Engineer: Which surface of the target, a DUF2007 domain-containing protein from the Bacteroidota/Chlorobiota group, does this antibody Fv cover?

Target: MDKNMNSDIKLVFAGSRVEGLFLRDLLMDNNIGSIVKDALQSSVQAGWVDGLPEDTIRIFVEDEYFDKAKSLIEEYFANRDKKDD

Starting design: VH: QVQLVQSGGEVKKPGASVKVSCKASGYSFSSLTISWVRQAPGQGLEWMGWIDAYLGITKYAQKVQGRVSMTIDTHTSTANMELRSLRSDDTAVYYCAKLTFTYDGGDIYNHLDVWGQGTTVTVSS VL: DVVMTQSPLSLPVTLGQPASISCRSSQSLVSSNGNNLLSWFQQRPGQSPRRLIYKASNRDSGVPDRFSGSGSGTDFTLKISRVEAEDVGVYYCMQNFQLPLTFGGGTKVEIK

Computed backbone of the complex, before any changes:
């Protein structure tokens, strides 16, 4: 792939809008830019269409940050689940 | 470099199911999105859907919705596609391909950049 | 669904001569940023498809200069400036604009 191609991105979260916007902010606080797509604001022209509930959100990050983003998100859910116990 | 190696060809009767496997190597499997495309004899290519290996999220083409299941086995780095209630017009070569999402500042679009070798499925009565 | 129509269906060509393949979409493939979201694939006999061109005119890595893509909106063309024996196969356009991803019916290039 040529360096002049657009940035490759990877899906790191799909779920509730509330949790998604929190995770977007968590990623931002850790210097990871994200692309957020809302089911209500998503266009079929963007090549991403699904039948999930209207309040569902998807978060993508650039390929190079995938592993770091994955780790941050997994750590968040692990700690949240411990608190509920 | 990603390589996708598929399971061998199969002959099935109408009403049966088929499972086609796609093993990925040379890349972190959890970061892959795998798309499935089929090609009937003498015809063109038809996209069937995709699965994200990390989240397990799927999107199926409407034509096969309800008959197809796409799954991930992270232990073996394998994506599977199962097509149920087979009909004669499901006879095709089935390909897995790496799906890459690209962002250009406003839109997300899809690329099929690495393809498996194909798996021939024949449905005959 | 976006319908992709290719012509011709069969294209016999003399070695060393140019070939031109047409692809038309049922709707514009222009993104909000002005990109034409169309790809061209080559499928040699007995092989899986290989991407040649993305965004209508950009050659993929390792694709020879004799392949060029052009077009905009709904009308697209793949050209091979001088056909070689290894160019035999079926060529497909595909729109990257929306799901489901849809392909043209294919153009079979053969040496006459």
């Amino acid at each position: 792939m040529d360096k002049n191609m657009n940035s490759d991105i990877k899906l790191v979260f799909a779920g509730s809008r509330v949790e998604g916007l929190f995770l977007r902010d968590l990623l931002m606080d850790n210097n990871i830019g994200s692309i957020v797509k809302d089911a209500l604001q998503s266009s079929v022209q963007a090549g991403w269409v699904d039948g999930l509930p209207e309040d569902t959100i998807r978060i993508f990050v650039e390929d190079e940050y995938f592993d770091k983003a994955k780790s941050l998100i997994e750590e968040y859910f692990a700690n949240r689940d411990k608190k509920d116990d | 470099q990603v390589q996708l190696v598929q399971s061998g060809g199969e002959v099935k009767k109408p009403g049966a199911s088929v499972k086609v496997s796609c093993k990925a190597s040379g890349y972190s499997f959890s970061s892959l999105t795998i798309s499935w495309v089929r090609q009937a004899p003498g015809q063109g290519l038809e996209w069937m859907g995709w699965i994200d290996a990390y989240l397990g999220i799927t999107k199926y083409a409407q034509k096969v919705q309800g008959r197809v299941s796409m799954t991930i086995d992270t232990h073996t780095s394998t994506a599977n596609m199962e097509l149920r209630s087979l009909r004669s017009d499901d006879t095709a070569v089935y390909y897995c391909a790496k799906l890459t999402f690209t962002y250009d500042g406003g839109d997300i679009y899809n690329h099929l950049d690495v393809w498996g070798q194909g798996t021939t499925v024949t449905v005959s009565s | 669904d976006v319908v992709m129509t290719q012509s011709p269906l069969s294209l016999p060509v003399t070695l060393g001569q140019p070939a031109s393949i047409s692809c038309r979409s049922s709707q514009s493939l222009v993104s909000s940023n002005g990109n034409n979201l169309l790809s061209w694939f080559q499928q040699r006999p007995g092989q899986s498809p290989r991407r040649l061109i993305y965004k209508a005119s950009n050659r993929d890595s390792g694709v020879p200069d004799r392949f060029s893509g052009s077009g905009s909106g709904t009308d697209f063309t793949l050209k091979i400036s001088r056909v070689e024996a290894e160019d035999v196969g079926v060529y497909y356009c595909m729109q990257n604009f929306q799901l489901p991803l849809t392909f043209g019916g294919g153009t079979k290039v053969e040496i006459k």

Analyst: It covers a stretch of strands, the neighbouring loops and part of a helix. Heavy chain (HC) CDR-H3 lies along target I9, CDR-H2 covers target L11 to F13, and CDR-H1 meets target K10, F66 and K70. The light chain (LC) reaches target G47. Numbering is sequential along each chain. All structures and binding outcomes here are computed, not measured.

Engineer: Suppose I say HC D107N would impair recognition of the target. True?

Analyst: Not true; recognition is predicted to improve. HC D107, in CDR-H3, has no steady contact, while the asparagine brushes target K37 and V44, and HC T102 gains packing on target D8. Losing a negative charge may help against an acidic target, but such light contacts don't settle the cause. This variant becomes the current lead.

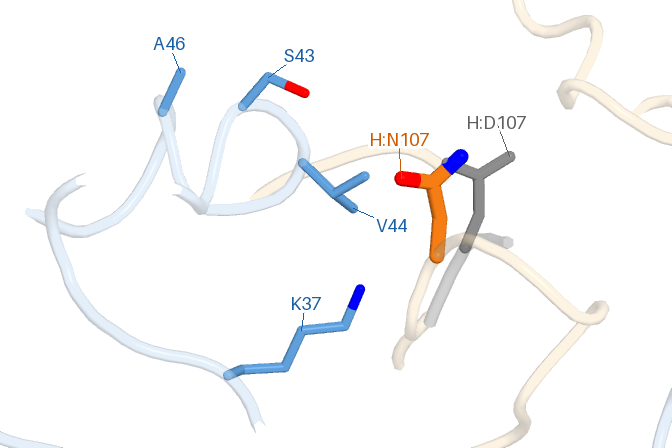
HC D107N near target K37, S43, V44 and A46, with the old side chain gray, the new one orange and target residues blue. Here and below, any dashes link polar atoms that lie close in one sampled model; only those that persist from model to model count as bonds in the text.

Engineer: Assess whether adding HC I57L+N110E damages binding.

Analyst: It doesn't; modelled binding improves. In CDR-H2, HC I57 only grazes target L11 and A14, whereas leucine packs against target L11 and L52. In CDR-H3, position 110 goes from no steady contact to skimming target W48. HC K59 gains a salt bridge with target D50, though it also nears the like-charged target R58, and HC T102 loses its packing on target D8. Leucine's different branching plausibly fits the hydrophobic patch better, but neither substitution is tested alone. Both join the current lead.

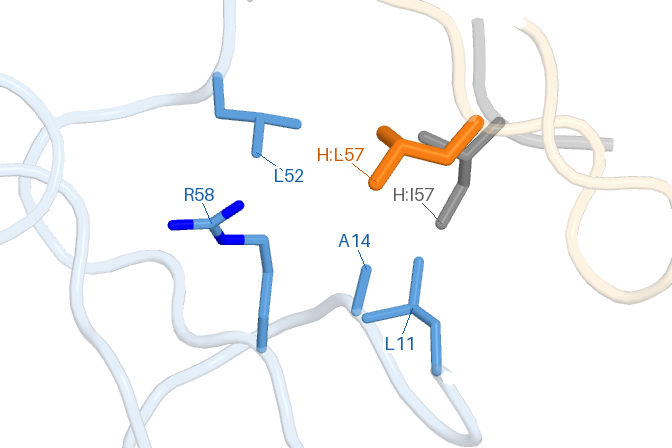
HC I57L with target L11, A14, L52 and R58.

Engineer: Would HC S31Q+Y54S+F101L with LC N35D bind any differently from the current lead?

Analyst: Yes, more weakly in the prediction, and the pose shifts. HC Q31 in CDR-H1 packs on target K10 and F66 but lacks the serine's backbone hydrogen bond to K10. HC S54 in CDR-H2 keeps target F66 and hydrogen-bonds to K70, giving up the tyrosine's V12 packing and E74 bond. HC L101 in CDR-H3 retains the contacts with target I9 and F60 and adds W48. LC position 35 has no steady contact either way.

HC S30 also loses its bond to target K70, and HC D52 and L57 come off target L11. The losses are too scattered to blame on one substitution, and the current lead stays.

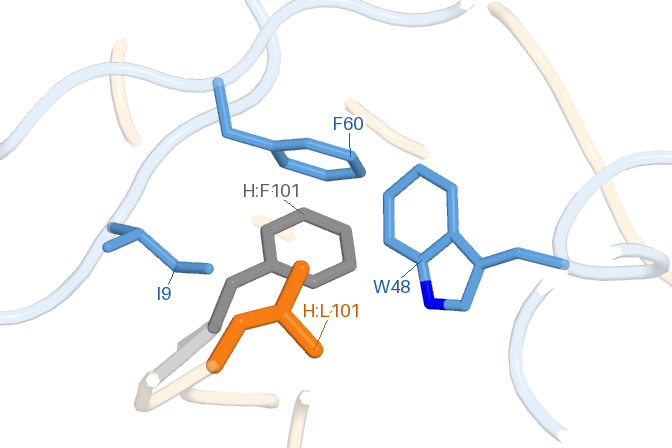
HC F101L with target I9, W48 and F60.

Engineer: Is HC K59I+F101V with LC N35Y+K55R expected to be affinity-enhancing or affinity-reducing?

Analyst: Expected to be strongly reducing, so it is dropped. HC I59 keeps target W48 and escapes the like charge of R58, but forfeits the D50 salt bridge. HC V101 holds target I9 yet loses F60, probably because valine is too short. LC Y35 finds no steady partner, and LC R55 loses the lysine's faint touch on target N6. As the pose moves, HC L57 leaves target L11 and L52, and LC L99 leaves W48. HC T102 regains target D8, which apparently cannot compensate.

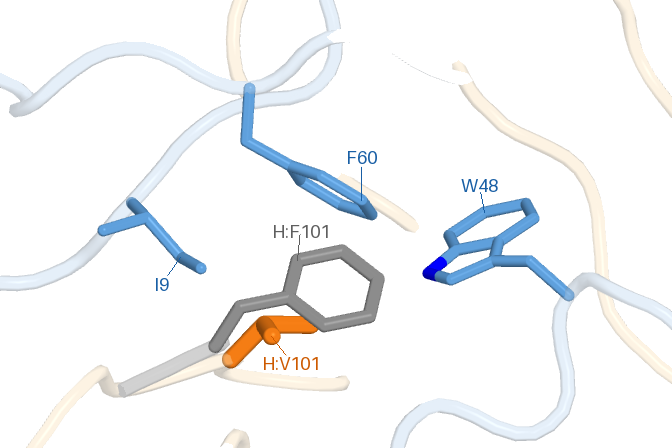
HC F101V with target I9, W48 and F60.

Engineer: How does HC Y27G+F101D+N107Y with LC N35D look for binding?

Analyst: Very poor; predicted binding deteriorates sharply, and the complex is too uncertain to read new contacts from. In the current lead, HC Y27 lightly touches target K10 and D63, HC N107 lightly touches K37 and Q45, and LC N35 has no steady partner. HC F101D is my main suspect, since it would put a charge against hydrophobic target I9 and F60, but that is inference. None of these is kept.

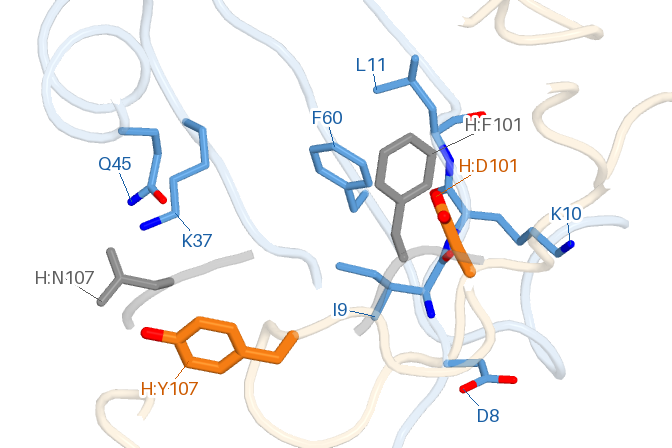
HC F101D and N107Y laid onto the earlier design's pose, with target residues including I9, K37, Q45 and F60.

Engineer: HC S30T would impair recognition. True?

Analyst: Not true; computed recognition stays about steady. Serine and threonine both offer a hydroxyl, and both hydrogen-bond from CDR-H1 to target K70. The extra methyl brings no evident benefit, so the current lead is unchanged.

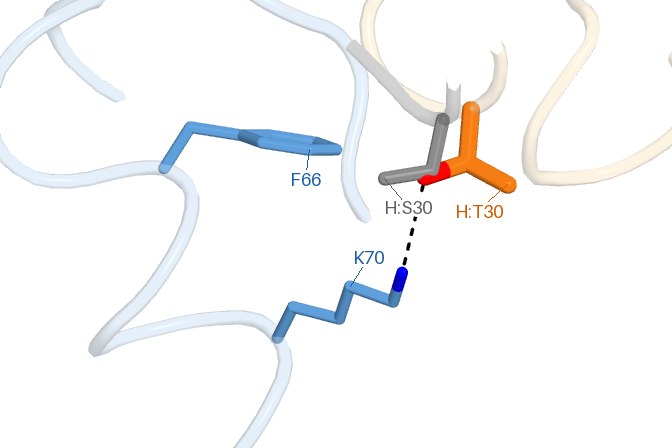
HC S30T with target F66 and K70.

Engineer: Assess whether HC S28N+S30T+A53V with LC L37Y damages binding.

Analyst: It doesn't; predicted binding improves. HC S28 has no steady contact, but the longer asparagine hydrogen-bonds to D67 on the target helix. HC T30 now merely brushes target F66 and K70, losing its hydrogen bond, and HC Y103 loses packing on target I9. HC position 53 and LC position 37 make no steady contact before or after. Since HC S30T alone is neutral, the D67 bond is an appealing explanation, though the other two substitutions could act indirectly. All four enter the current lead.

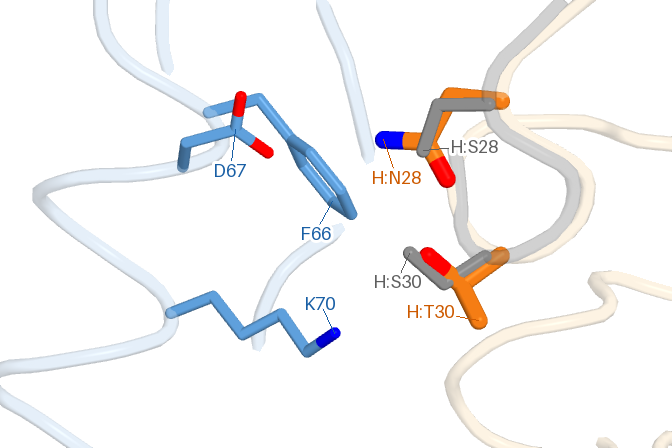
HC S30T and S28N with target F66, D67 and K70.

Engineer: Would HC L55R+T58V change how the current lead binds?

Analyst: Yes, it is predicted to bind far more weakly and is set aside. HC R55 packs on target L11, V12 and F13 just as leucine does, while HC V58 loses the threonine's slight touch on target V49. Those contacts hardly explain such a drop. Holding a charged group against a hydrophobic patch may be costly, but the two substitutions aren't separated.

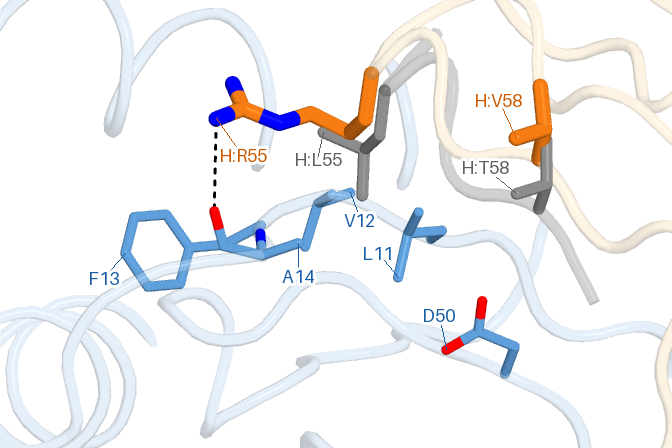
HC L55R and T58V with target L11, V12, F13, A14 and D50.

Engineer: Is HC I108Y expected to enhance or reduce affinity?

Analyst: Expected to reduce it. Both side chains pack from CDR-H3 onto target K37 and F60, and HC Y103 even regains target I9, so the contacts don't account for the loss. The bulkier, more polar tyrosine may simply fit less well. Isoleucine stays.

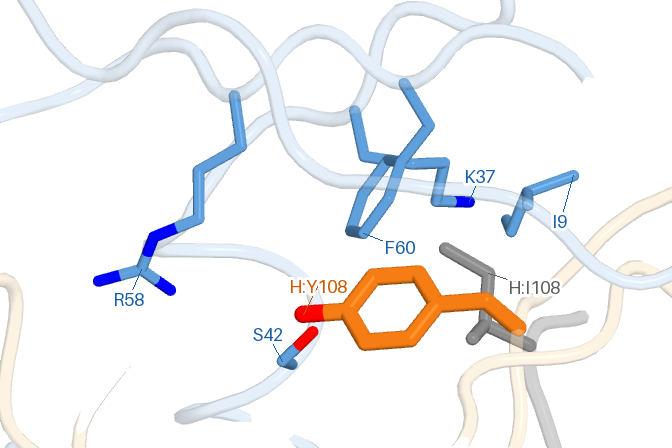
HC I108Y with target I9, K37, S42, R58 and F60.

Engineer: How does HC L55I+Y103F look?

Analyst: Unremarkable, with modelled binding essentially unchanged. HC I55 covers the same target L11, V12 and F13, and HC F103 rests on target I35 as the tyrosine does. This suggests that position 55 accepts a similar aliphatic side chain and that the hydroxyl at 103 is dispensable. The current lead stands.

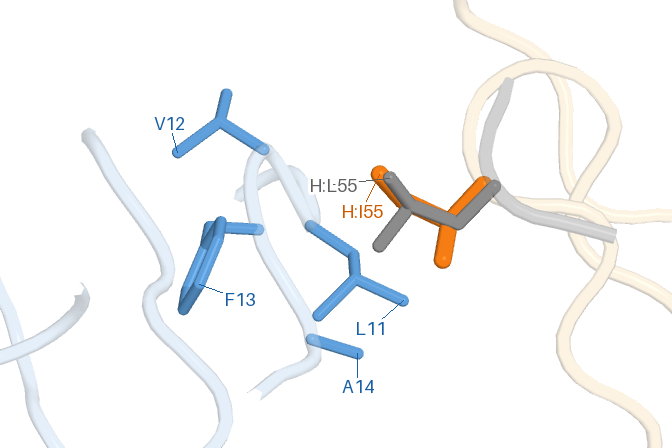
HC L55I with target L11, V12, F13 and A14.

Engineer: HC F101L+T102S with LC N33S+N35R would impair recognition. True?

Analyst: True, recognition is predicted to suffer, and the variant is not kept. HC L101 again holds target I9 and F60 and adds W48. HC T102 skims target M5 through I9, while serine reaches only S7 through I9. In CDR-L1, LC S33 loses a faint contact with target M5, and LC R35 gains one with N4. The pose shifts, returning HC Y103 to target I9 but taking HC L55 off V12 and HC T100 off D8. Both variants with HC F101L slip, which hints that the ring matters, though each has other substitutions.

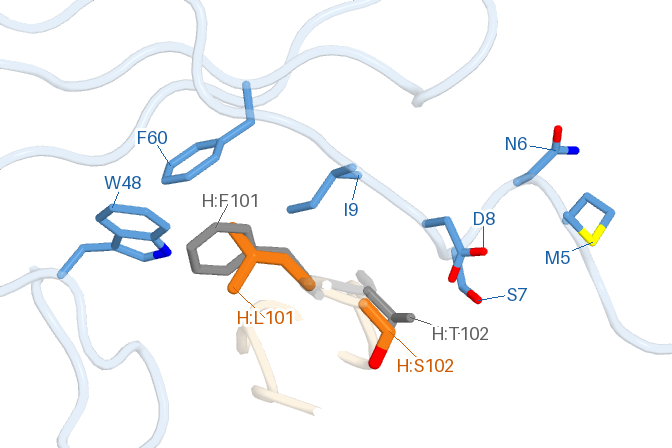
HC F101L and T102S with target M5 through I9, W48 and F60.

Engineer: Assess whether LC P100K damages binding.

Analyst: It does; predicted binding suffers badly, and no reliable placement emerges. LC P100 only grazes target A46 and G47, so lost contact seems insufficient as a cause. Proline may hold CDR-L3 in shape, or a long, charged lysine may not fit beside that target loop. Proline stays.

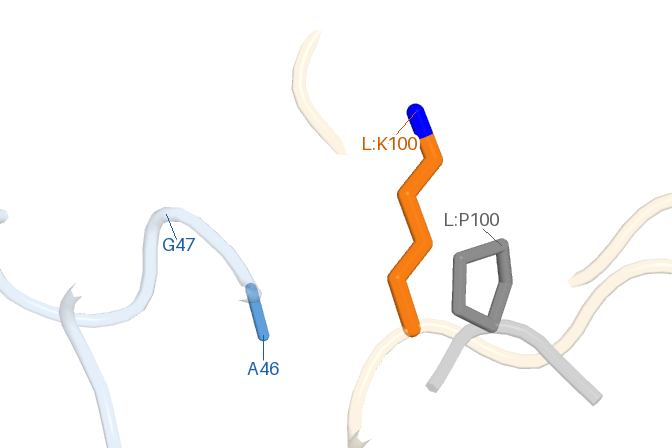
LC P100K with target A46 and G47.

Engineer: Would HC Y54N bind any differently from the current lead?

Analyst: No, essentially no differently in the model. Asparagine keeps the packing on target F66 and K70 while giving up V12 and the hydrogen bond to E74. Those two contacts therefore appear less important than they look. With no gain, the current lead keeps tyrosine.

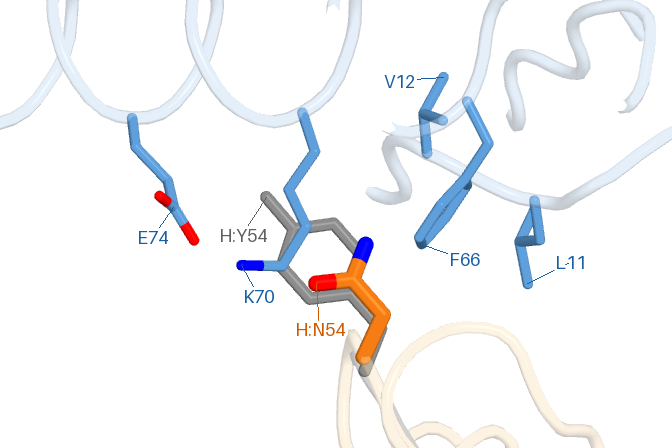
HC Y54N with target L11, V12, F66, K70 and E74.

Engineer: Is HC L55G expected to be affinity-enhancing or affinity-reducing?

Analyst: Expected to be greatly reducing. Glycine has no side chain to cover target L11, V12 and F13, and the pose shifts. HC Y54 leaves target F66 for L11, F13 and A14, as though filling the vacancy, while the hydrogen bonds from HC N28 to target D67 and HC S31 to target K10 disappear. This single substitution suggests that HC L55 anchors the surrounding interface, and leucine is retained.

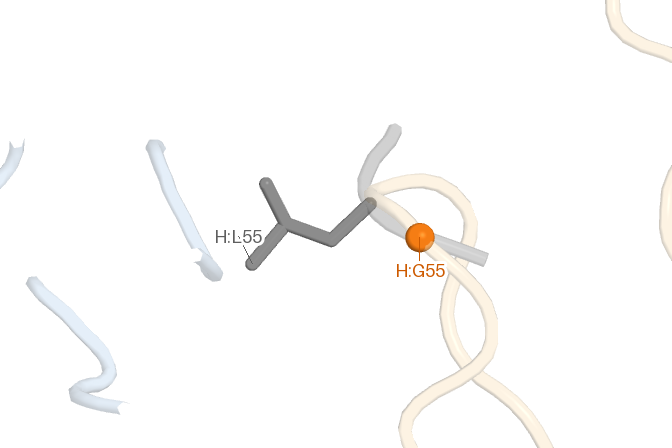
HC L55G, with the old binder laid onto the new pose and no target residue close enough to draw.

Engineer: How does HC L57P+K59R+Y103R+D104N look for binding?

Analyst: Very poor; computed binding falls steeply, with no trustworthy pose to inspect. In the current lead, HC L57 lightly touches target L11, A14 and L52, and HC K59 packs on W48 near R58. HC Y103 rests on target I35, and HC D104 grazes M5. Proline could distort CDR-H2, and the arginines could sit badly by target R58 and I35, but these remain guesses. The variant is dropped.

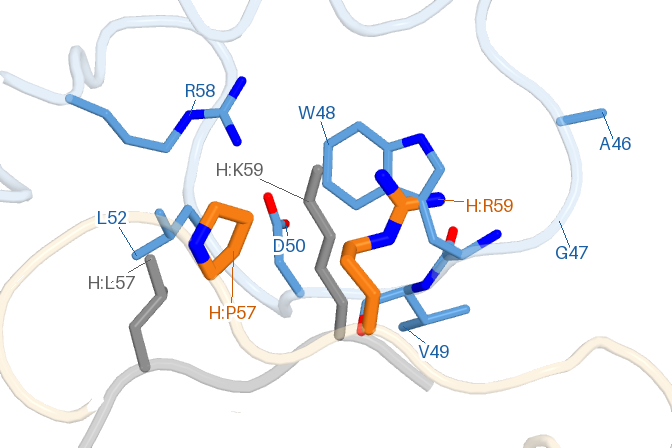
HC K59R and L57P laid onto the earlier design's pose, with target A46 through D50, L52 and R58.

Engineer: Which design comes out best overall?

Analyst: The one carrying HC S28N+S30T+A53V+I57L+D107N+N110E and LC L37Y. Its modelled interface is confident, and it is predicted to bind far better than the start.

Final design: VH: QVQLVQSGGEVKKPGASVKVSCKASGYNFTSLTISWVRQAPGQGLEWMGWIDVYLGLTKYAQKVQGRVSMTIDTHTSTANMELRSLRSDDTAVYYCAKLTFTYDGGNIYEHLDVWGQGTTVTVSS VL: DVVMTQSPLSLPVTLGQPASISCRSSQSLVSSNGNNYLSWFQQRPGQSPRRLIYKASNRDSGVPDRFSGSGSGTDFTLKISRVEAEDVGVYYCMQNFQLPLTFGGGTKVEIK

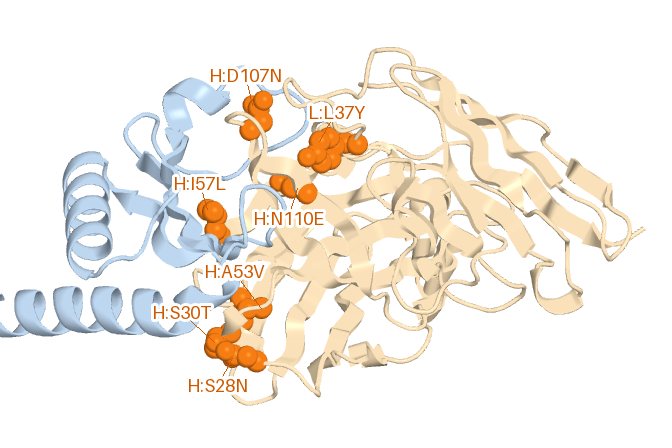
The whole final complex, with the target pale blue, the binder pale orange and side chains that differ from the start as orange spheres.

Engineer: What does this target want from a binder?

Analyst: The predictions favor hydrophobic cover of its strands. That means leucine or isoleucine at HC 55 over target L11, V12 and F13, and isoleucine rather than tyrosine at HC 108 against target K37 and F60. They also favor keeping HC F101, which pairs backbones with target I9 and packs on F60, although that evidence comes only from combined substitutions.

Around this core, they favor neutral asparagine at HC 107, proline at LC 100 and, less certainly, asparagine at HC 28 facing target D67 and leucine at HC 57. HC 30 tolerates serine or threonine, HC 54 tyrosine or asparagine, and HC 103 apparently either tyrosine or phenylalanine. They argue against glycine at HC 55 and lysine at LC 100, and more tentatively against shrinking HC F101 or placing charges on the target's hydrophobic patches.